Client: The site here poses a mixed chemical problem: greasy patches lie beside both acidic and basic side chains, mostly on helices, so a binder has to bury oil and pair charges at once. The target is the ATP synthase epsilon chain from Rhodospirillales, and the binder is a nanobody.
Target sequence: MLWPRASVWPKRRPERHGRAERSDHGMAAETILLEIVTPVRLMRSESVHLAVLPGESGNLGVLPRHAPLLSSLRPGTIDIHDERMKVVDQIFVEQGFVDVIPERCTVLAEVAIPMKDISRDYAEERLKRATDALMVAETFGARQGAERELRAAEAMTAAVDEYQKRQQG
Starting nanobody: EVQLLESGGGLVQPGGSLRLSCAASGRTSGIVAMAWFRQAPGKERELVSEIKSDGSTRYADSVKGRFTISRDNSKNTLYLQMNSLKPEDTAVYYCNAIVRMRRGLRSYWGQGTLVTVSS

This is the structural model for those sequences.
Amino acid sequence: MLWPRASVWPKRRPERHGRAERSDHGMAAETILLEIVTPVRLMRSESVHLAVLPGESGNLGVLPRHAPLLSSLRPGTIDIHDERMKVVDQIFVEQGFVDVIPERCTVLAEVAIPMKDISRDYAEERLKRATDALMVAETFGARQGAERELRAAEAMTAAVDEYQKRQQG
Amino acid sequence: EVQLLESGGGLVQPGGSLRLSCAASGRTSGIVAMAWFRQAPGKERELVSEIKSDGSTRYADSVKGRFTISRDNSKNTLYLQMNSLKPEDTAVYYCNAIVRMRRGLRSYWGQGTLVTVSS
């Protein structure tokens, strides 16, 4: 679903006289609401400084006041960055879409699992199972299903490798 | 990044023979299985035959005894010898390769070659 409201968005803010003109006693860095929804629940609802999403055509960086966007997602991580642009959280998603408006980024995903909850053993077993399924598939549908599962399992294994390096380092 | 190019399709009379070829190029050293699938008009694509890197083969029941799959590793080419062809064998034939990656497998498909068995 598209919300093509980009033409009604304000241009850049007017030039500022100084940072204090709009202070509310200690300005916080600007944020955008990130919601991650699965069929069974709202997995995440939090204000973030930057979310990087696994778009089908490449990673999508979503900052506050981002122009409207609707995109499909490939299996991969949503990376949540802090004010200093360091990754502070990662959520693995599969089979999803993102709907961005300037105030909110909504991710609709069949699967959303925080990377902290994904073990290497789980990811590797999933990859083995998908590999075995491809080797025995006798119909085109079964082969396509195994190929899709392999894409997801490969993405999950790669995400675990990166997440664990980040935790060690 | 394996590319597959089928050839050898054409028109043949019932009872005739035809040999299909599938030339593999790119990163072919990781191929662990190659196969022929076919799609007849109005039907789903189905497995015809498969050969694995260990040389083992399998065939759909409908082609056993008539079709022979083989592979020439020196040319990176898969073959399907089709004998005693029937009108029911009319289909687009697709080459498929399964390639080992660092942590998993990837499947690649050719564009297909048409085989028509008709009087």
């Amino acid at each position: 679903m598209l919300w093509p409201r980009a033409s009604v968005w304000p241009k850049r803010r007017p030039e500022r006289h100084g940072r204090a003109e709009r202070s509310d006693h200690g300005m916080a860095a600007e944020t955008i609401l990130l919601e991650i929804v699965t069929p069974v629940r709202l997995m995440r609802s939090e204000s973030v400084h930057l979310a990087v999403l696994p778009g089908e055509s490449g990673n999508l960086g979503v900052l506050p006041r981002h122009a409207p966007l609707l995109s499909s997602l490939r299996p991969g991580t949503i990376d949540i960055h802090d004010e200093r642009m360091k990754v502070v959280d990662q959520i693995f998603v599969e089979q999803g879409f993102v709907d961005v408006i300037p105030e909110r980024c909504t991710v609709l995903a069949e699967v959303a699992i925080p990377m902290k909850d994904i073990s290497r053993d789980y990811a590797e077993e999933r990859l083995k199972r998908a590999t075995d399924a491809l080797m025995v598939a006798e119909t085109f549908g079964a082969r396509q299903g195994a190929e899709r599962e392999l894409r997801a399992a490969e993405a999950m294994t790669a995400a675990v490798d990166e997440y664990q390096k980040r935790q060690q380092g | 990044e394996v590319q597959l190019l089928e050839s050898g399709g054409g028109l043949v009379q019932p009872g005739g023979s035809l040999r299909l070829s599938c030339a593999a190029s790119g990163r072919t050293s990781g191929i662990v299985a190659m196969a022929w699938f076919r799609q007849a008009p109005g039907k789903e694509r189905e497995l015809v035959s498969e050969i694995k890197s260990d040389g083992s083969t399998r065939y759909a029941d409908s082609v056993k005894g008539r079709f022979t799959i083989s592979r020439d590793n020196s040319k990176n080419t898969l073959y399907l010898q089709m004998n005693s062809l029937k009108p029911e064998d009319t289909a687009v034939y697709y080459c498929n390769a399964i390639v080992r990656m660092r942590r998993g497998l990837r499947s690649y498909w050719g564009q297909g070659t048409l085989v028509t068995v008709s009087s």
What does the starting interface look like?

Consultant: Residues are numbered sequentially along each chain. In the nanobody's CDR3, I98 and L105 cover the target's L134 and M135, while R103 and R106 pair with the acids D161 and E154. In CDR2, E50 pairs with the target's R143 and R58 with its E138. Framework residues F37, R45, L47 and W109 add contacts around F140 and R143. No measured affinities stand behind any of this; structures and outcomes alike are computed predictions.

Client: The first mutant combines V32->F in CDR1 with R106->K in CDR3. What did the old residues do?

Consultant: V32 only grazes the target's M135, whereas R106 forms a salt bridge with E154. The double mutant is predicted to be strongly deleterious, so the start remains the running best. The new side chains have no reliably modelled position. K106 keeps the positive charge, so charge loss does not explain the drop; the bulk of F32 is one possible cause.

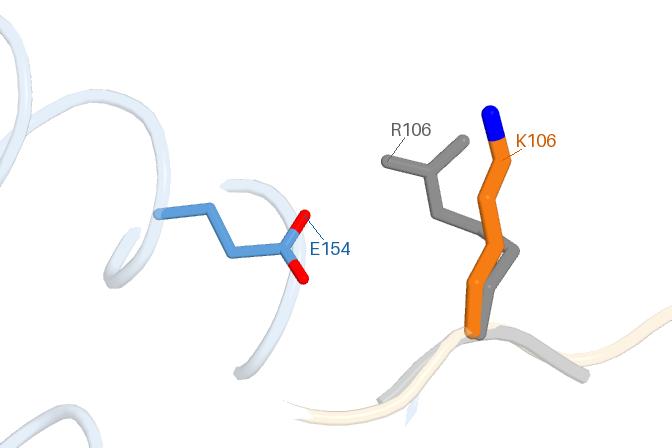
R106->K near the target's E154, with the old side chain gray, the new one orange and the target blue. In every panel, a dashed line is a polar contact in that particular model; the discussion ignores those that don't recur across predictions.

Client: Next, R58->F in CDR2 with I98->L in CDR3?

Consultant: R58 pairs with the target's E138 and hydrogen-bonds to the backbone of A137, despite sitting close to the like-charged R143. I98 lies against L134 and M135. This mutant underperforms the running best in silico, which stays unchanged. Its contacts cannot be read with confidence, but F58 has no charge to offer E138, a likely part of the loss.

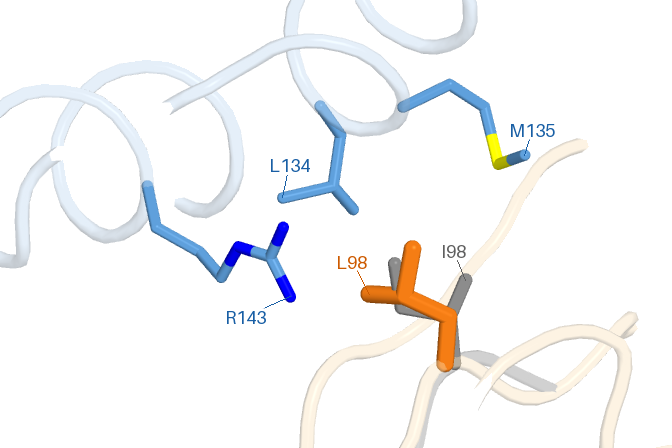
I98->L beside the target's L134, M135 and R143.

Client: What about two CDR3 swaps to valine, L105->V and R106->V?

Consultant: L105 covers T131, L134 and M135 on the target, and R106 holds the salt bridge with E154. The pair is predicted to be neutral, about level with the running best, and is not carried forward. V105 keeps only T131, V106 merely brushes L150 and E154, and K52 drops its contact with M135. The contacts don't explain why so much can go at so little predicted cost.

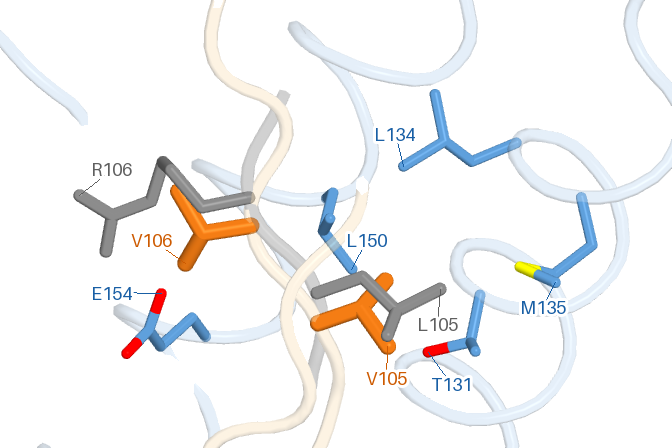
L105->V and R106->V near the target's T131, L134, M135, L150 and E154.

Client: Then two tyrosines in CDR3, N96->Y and S107->Y?

Consultant: N96 hydrogen-bonds to the target's R143; S107 touches E147 and hydrogen-bonds to it. Affinity is expected to be greatly reduced against the running best, which holds its place. No dependable placement emerges for either tyrosine. Perhaps two bulky aromatic rings crowd spots that held small polar side chains.

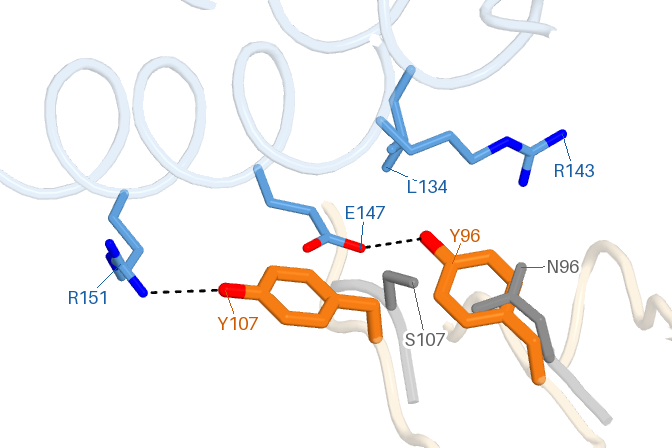
N96->Y and S107->Y near the target's L134, R143, E147 and R151.

Client: And a pair of isoleucines in CDR2, K52->I and R58->I?

Consultant: K52 rests on the target's M135, while R58 has its salt bridge with E138 and its hydrogen bond to the backbone of A137. The prediction is deleterious, and the running best stands. The new contacts are too uncertain to describe. As with F58, I58 cannot pair with E138, which may contribute.

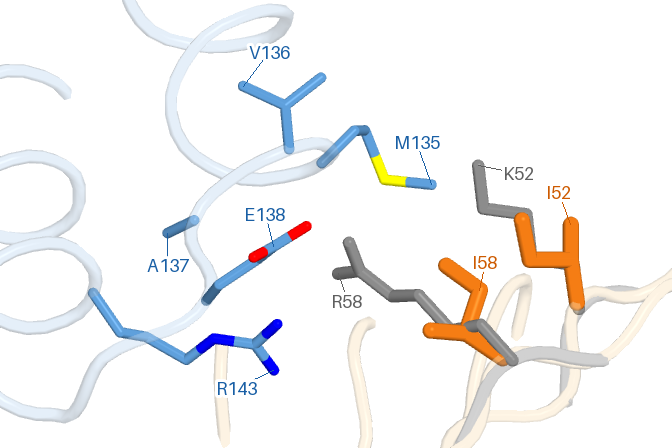
K52->I and R58->I laid onto the earlier design's pose, near the target's M135, A137, E138 and R143.

Client: Now E50->N in CDR2 with I98->K in CDR3?

Consultant: E50 makes a salt bridge with the target's R143, and I98 covers L134 and M135. In silico, the mutant falls far below the running best, which is kept. Neither replacement has a trustworthy pose. N50 lacks the negative charge that paired with R143, a plausible reason, though I98->K came with it and could share the blame.

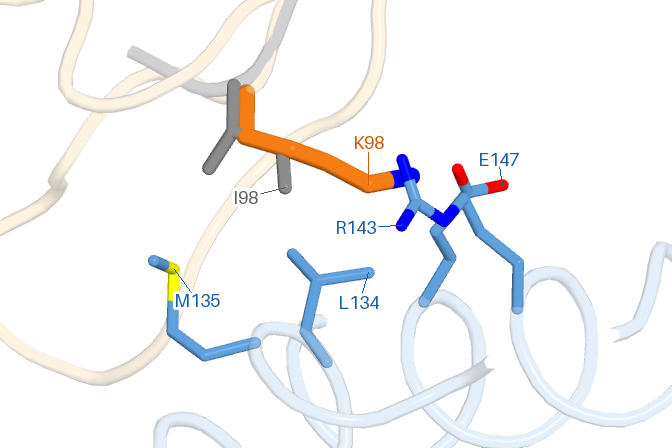
I98->K laid onto the earlier design's pose, near the target's L134, M135, R143 and E147.

Client: How about R103->Q and R106->H, both in CDR3?

Consultant: R103 forms a salt bridge with the target's D161 and rests on T157, with the like-charged R120 nearby; R106 pairs with E154. The mutant is expected to reduce affinity, leaving the running best in place. The new contacts are unresolved. Q103 is neutral and cannot replace the charge pairing with D161, which probably matters.

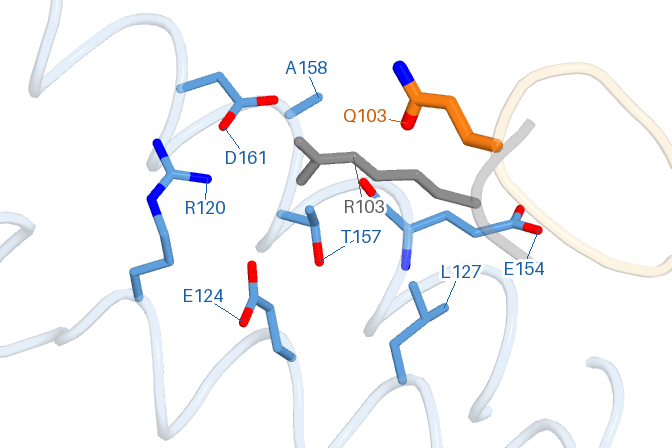
R103->Q near the target's R120, E154, T157 and D161.

Client: Two conservative CDR3 swaps, I98->V and L105->I?

Consultant: Both old residues cover the target's L134 and M135, and L105 also reaches T131. Even so, this mutant underperforms, and the running best is unchanged. The model gives no settled position for V98 or I105. Both swaps keep the surface greasy, so polarity is not the explanation, and the contacts offer no other.

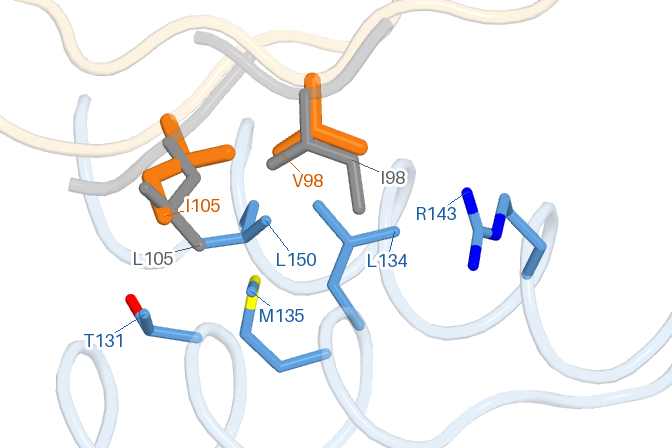
I98->V and L105->I near the target's T131, L134, M135 and L150.

Client: I98->L again, now with R103->N?

Consultant: I98 has the same greasy contacts with the target's L134 and M135, and R103 the salt bridge with D161. The combination is predicted to be strongly deleterious, so nothing is carried forward. Its interface is not confidently modelled. N103, like Q103, has no charge to pair with D161, which may be part of the problem.

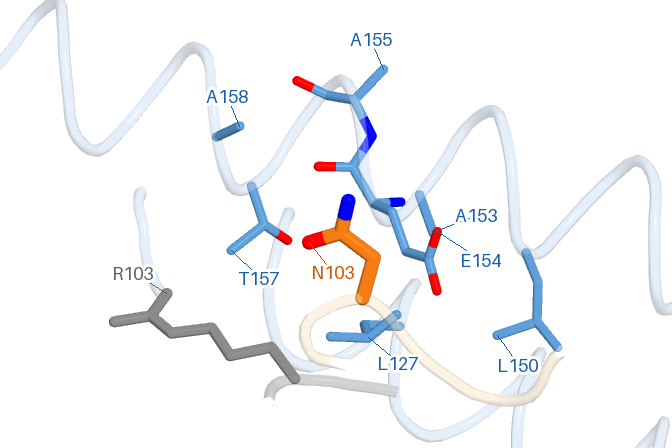
R103->N laid onto the earlier design's pose, near the target's L127, E154 and T157.

Client: And G104->W with S107->Q, again in CDR3?

Consultant: G104 barely meets the target's L127, T131 and E154; S107 touches E147 and hydrogen-bonds to it. The double mutant far outperforms the running best in silico, so both swaps are carried forward. W104 covers E154 and T157. Q107 lies against R143 and E147 and hydrogen-bonds to Q144 and E147. E44 also gains a hydrogen bond to the backbone of G141, while K52 loses M135 and R103 loses T157. The larger side chains probably help by reaching more of the target, but the swaps came together and neither earns sole credit.

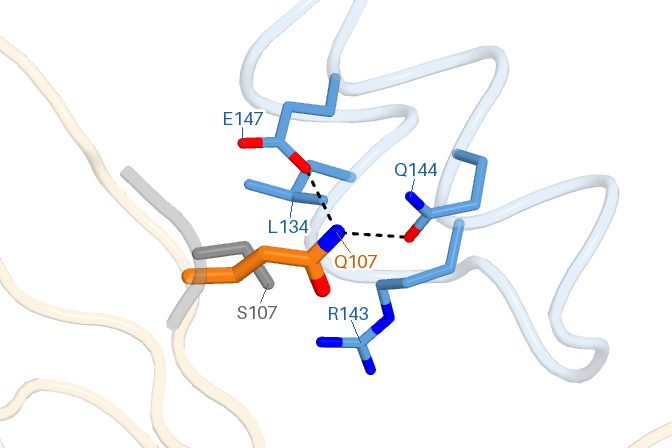
S107->Q near the target's L134, R143, Q144 and E147.

Client: With W104 and Q107 in place, what about R103->I and L105->Q?

Consultant: R103 still pairs with the target's D161. L105 now covers T131 and L134, and its backbone hydrogen-bonds to E154. The mutant is predicted to be deleterious, so the W104/Q107 design remains the running best. I103 only skims L127 and T157, and Q105 keeps just T131. K52 regains M135, but R106 leaves R151. Losing the charge pair with D161 is a likely contributor.

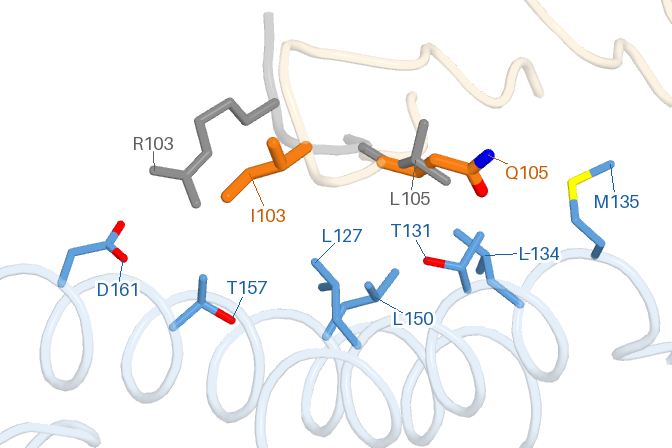
R103->I and L105->Q near the target's T131, L134, L150, T157 and D161.

Client: R103->Y and R106->P?

Consultant: R103 has its salt bridge with the target's D161; R106 pairs with E154 while lying against the like-charged R151. Affinity is expected to fall sharply, and the running best survives. The replacements have no clear modelled contacts. Neither carries a charge for those acids, a reasonable suspect.

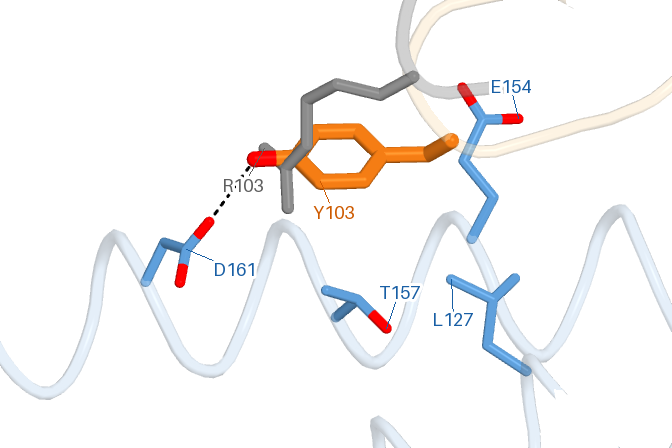
R103->Y near the target's L127, E154, T157 and D161.

Client: Then I98->L with R106->G?

Consultant: I98 now covers the target's L134, M135 and R143, and R106 keeps its E154 salt bridge beside R151. This one underperforms the running best, which stays. L98 retains all three contacts, while G106 has no steady one. R58, W104 and Q107 pick up contacts, but F37, E44 and R45 lose some around T139, F140 and G141. Losing the E154 pairing may hurt, although R106->V, in its own pair, came out neutral without it.

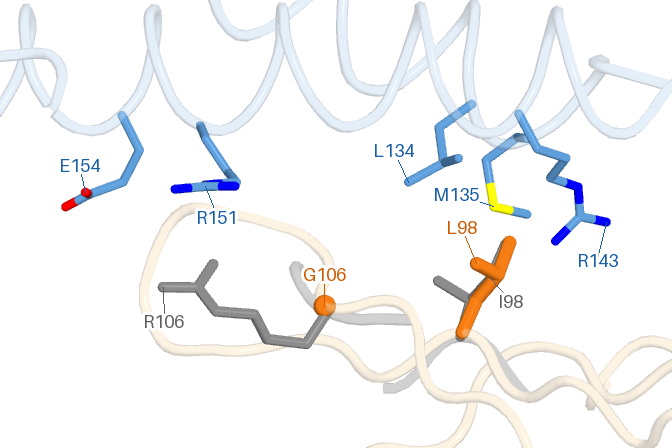
I98->L and R106->G near the target's L134, M135, R143, R151 and E154.

Client: R58->N in CDR2, with I98->L once more?

Consultant: R58 pairs with the target's E138 and now hydrogen-bonds to the backbone of M135; I98 covers L134, M135 and R143. The prediction is strongly deleterious, with no change to the running best. The whole pose shifts: N58 moves onto F140, L98 gives up M135, and the framework contacts near T139, F140 and G141 thin out. N58 cannot form a salt bridge with E138, which fits the earlier results at 58.

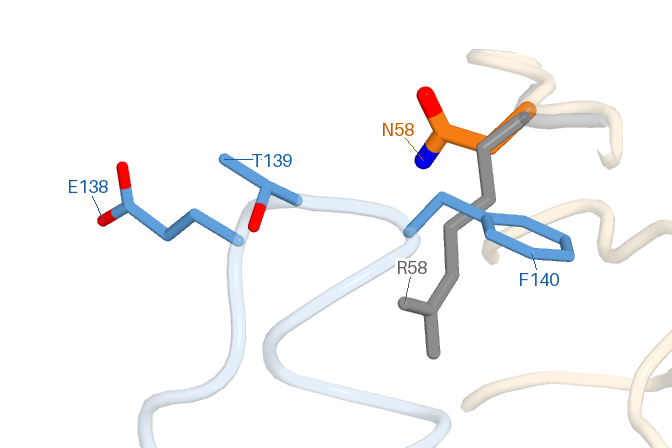
R58->N, with the old binder laid onto the new pose, near the target's E138, T139 and F140.

Client: What about V99->T and L105->Q in CDR3?

Consultant: V99 has no steady target contact. L105 covers T131 and L134, and its backbone hydrogen-bonds to E154. The mutant is predicted to be beneficial, a clear gain, and both swaps join the running best. T99 still touches nothing steadily. Q105 keeps the old contacts, adds L150, and its side chain hydrogen-bonds to the backbone of T131. V32 loses M135, and W104 loses E154. Q105's mix of reach and polarity may be what helps; T99's share is unknown.

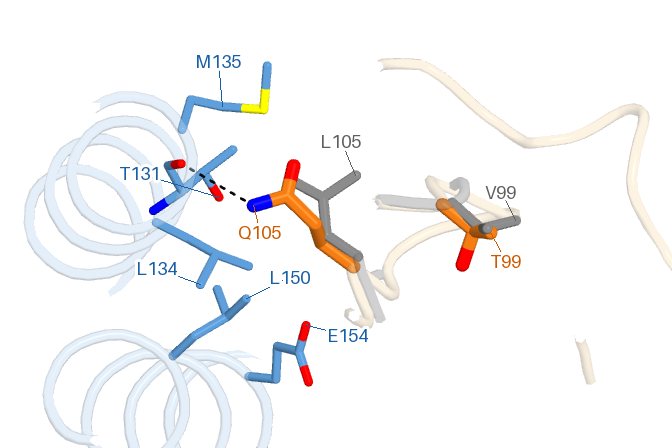
V99->T and L105->Q near the target's T131, L134, L150 and E154.

Client: From there, V32->W in CDR1 and Q105->S in CDR3?

Consultant: V32 only brushes the target's M135. Q105 covers T131, L134 and L150, with hydrogen bonds to the backbone of T131 and, from its own backbone, to E154. In silico the mutant does far worse, so Q105 stays in the running best. W32 does settle on M135, R100 joins it there, and W104 regains E154, but S105 keeps only the backbone bond. Serine is probably too short to replace glutamine's contacts.

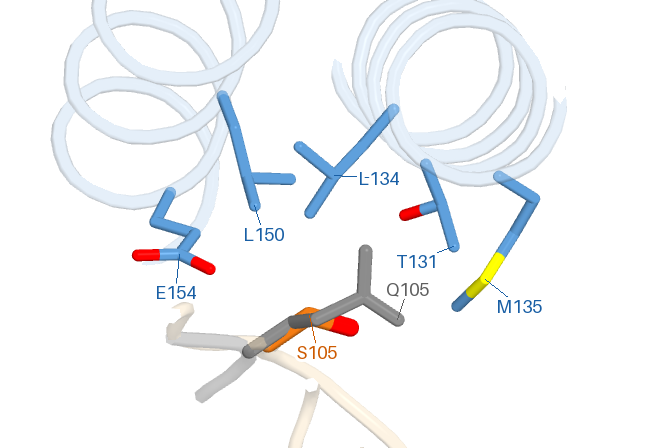
Q105->S near the target's T131, L134, L150 and E154.

Client: E50->Y in CDR2 with R106->Y in CDR3?

Consultant: E50 pairs with the target's R143 and R106 with its E154. The mutant is expected to reduce affinity greatly, and the running best is retained. Where the tyrosines land is unclear. Neither can supply the lost charge, so weaker pairing at one or both sites is a plausible cause.

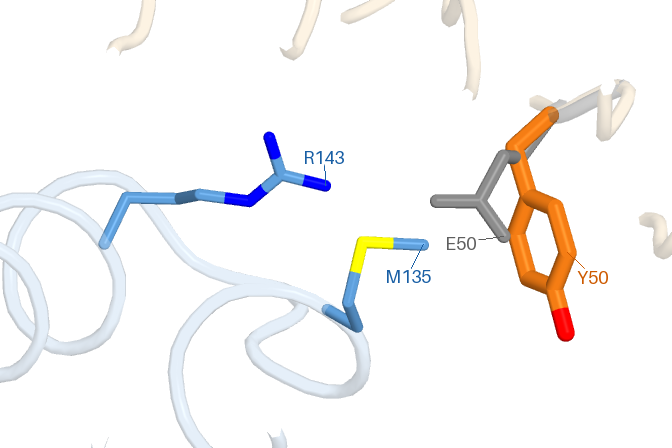
E50->Y laid onto the earlier design's pose, near the target's M135 and R143.

Client: And I98->F with R106->K?

Consultant: I98 covers the target's L134, M135 and R143; R106 holds the salt bridge with E154. This mutant is predicted to be strongly deleterious, leaving the running best as it was. No confident contacts can be assigned to F98 or K106. Lysine preserves the charge and phenylalanine the greasy character, so simple chemistry does not account for the fall.

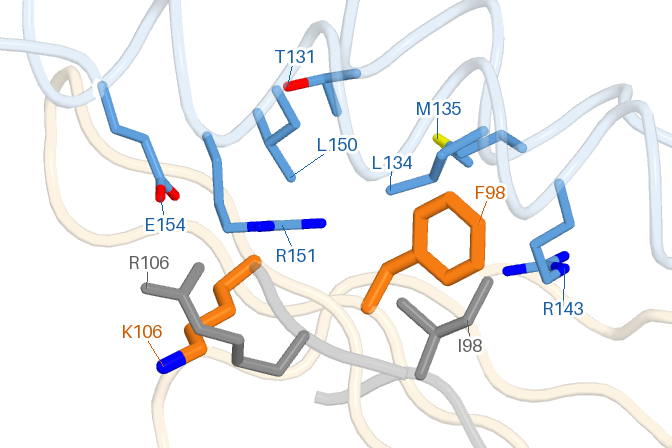
I98->F and R106->K near the target's L134, M135, R143 and E154.

Client: Where does that leave the design, and what should I take from it?

Consultant: The overall best carries V99->T, G104->W, L105->Q and S107->Q, and is predicted to be far better than the start, with a moderately confident interface.
Final nanobody: EVQLLESGGGLVQPGGSLRLSCAASGRTSGIVAMAWFRQAPGKERELVSEIKSDGSTRYADSVKGRFTISRDNSKNTLYLQMNSLKPEDTAVYYCNAITRMRRWQRQYWGQGTLVTVSS

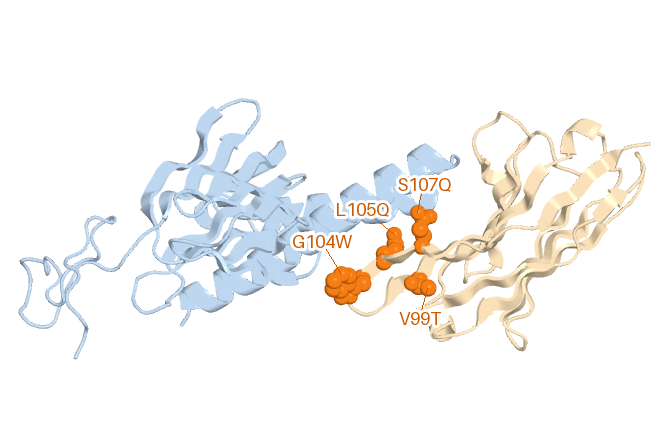
The whole final complex, with the target pale blue, the binder pale orange and the side chains that differ from the start as orange spheres.

Client: So what does this target want from a binder?

Consultant: The predictions favor a CDR3 that joins greasy, polar and charged contacts. Keep isoleucine at 98 against the target's L134 and M135: leucine, valine, phenylalanine and lysine all sat in losing pairs, though never alone. Keep arginine at 103 for D161, since every neutral replacement came with a loss. At 105, a side chain with both reach and polarity looks best; glutamine gained with T99 but lost alongside I103, and serine fared badly with W32. Large side chains at 104 and 107 are favored as the W104/Q107 pair, but tyrosine at 107 did poorly alongside Y96.

In CDR2, the predictions favor a negative charge at 50 for R143 and a positive one at 58 for E138. Arginine at 106 is the safer choice for E154, with less certainty: valine was neutral in one pair, while even lysine sat in two poor ones. Avoid neutralizing 50, 58 or 103, and be wary of large aromatics at 32. Because every mutant paired two swaps, these are leanings, and single swaps would be needed to separate their effects.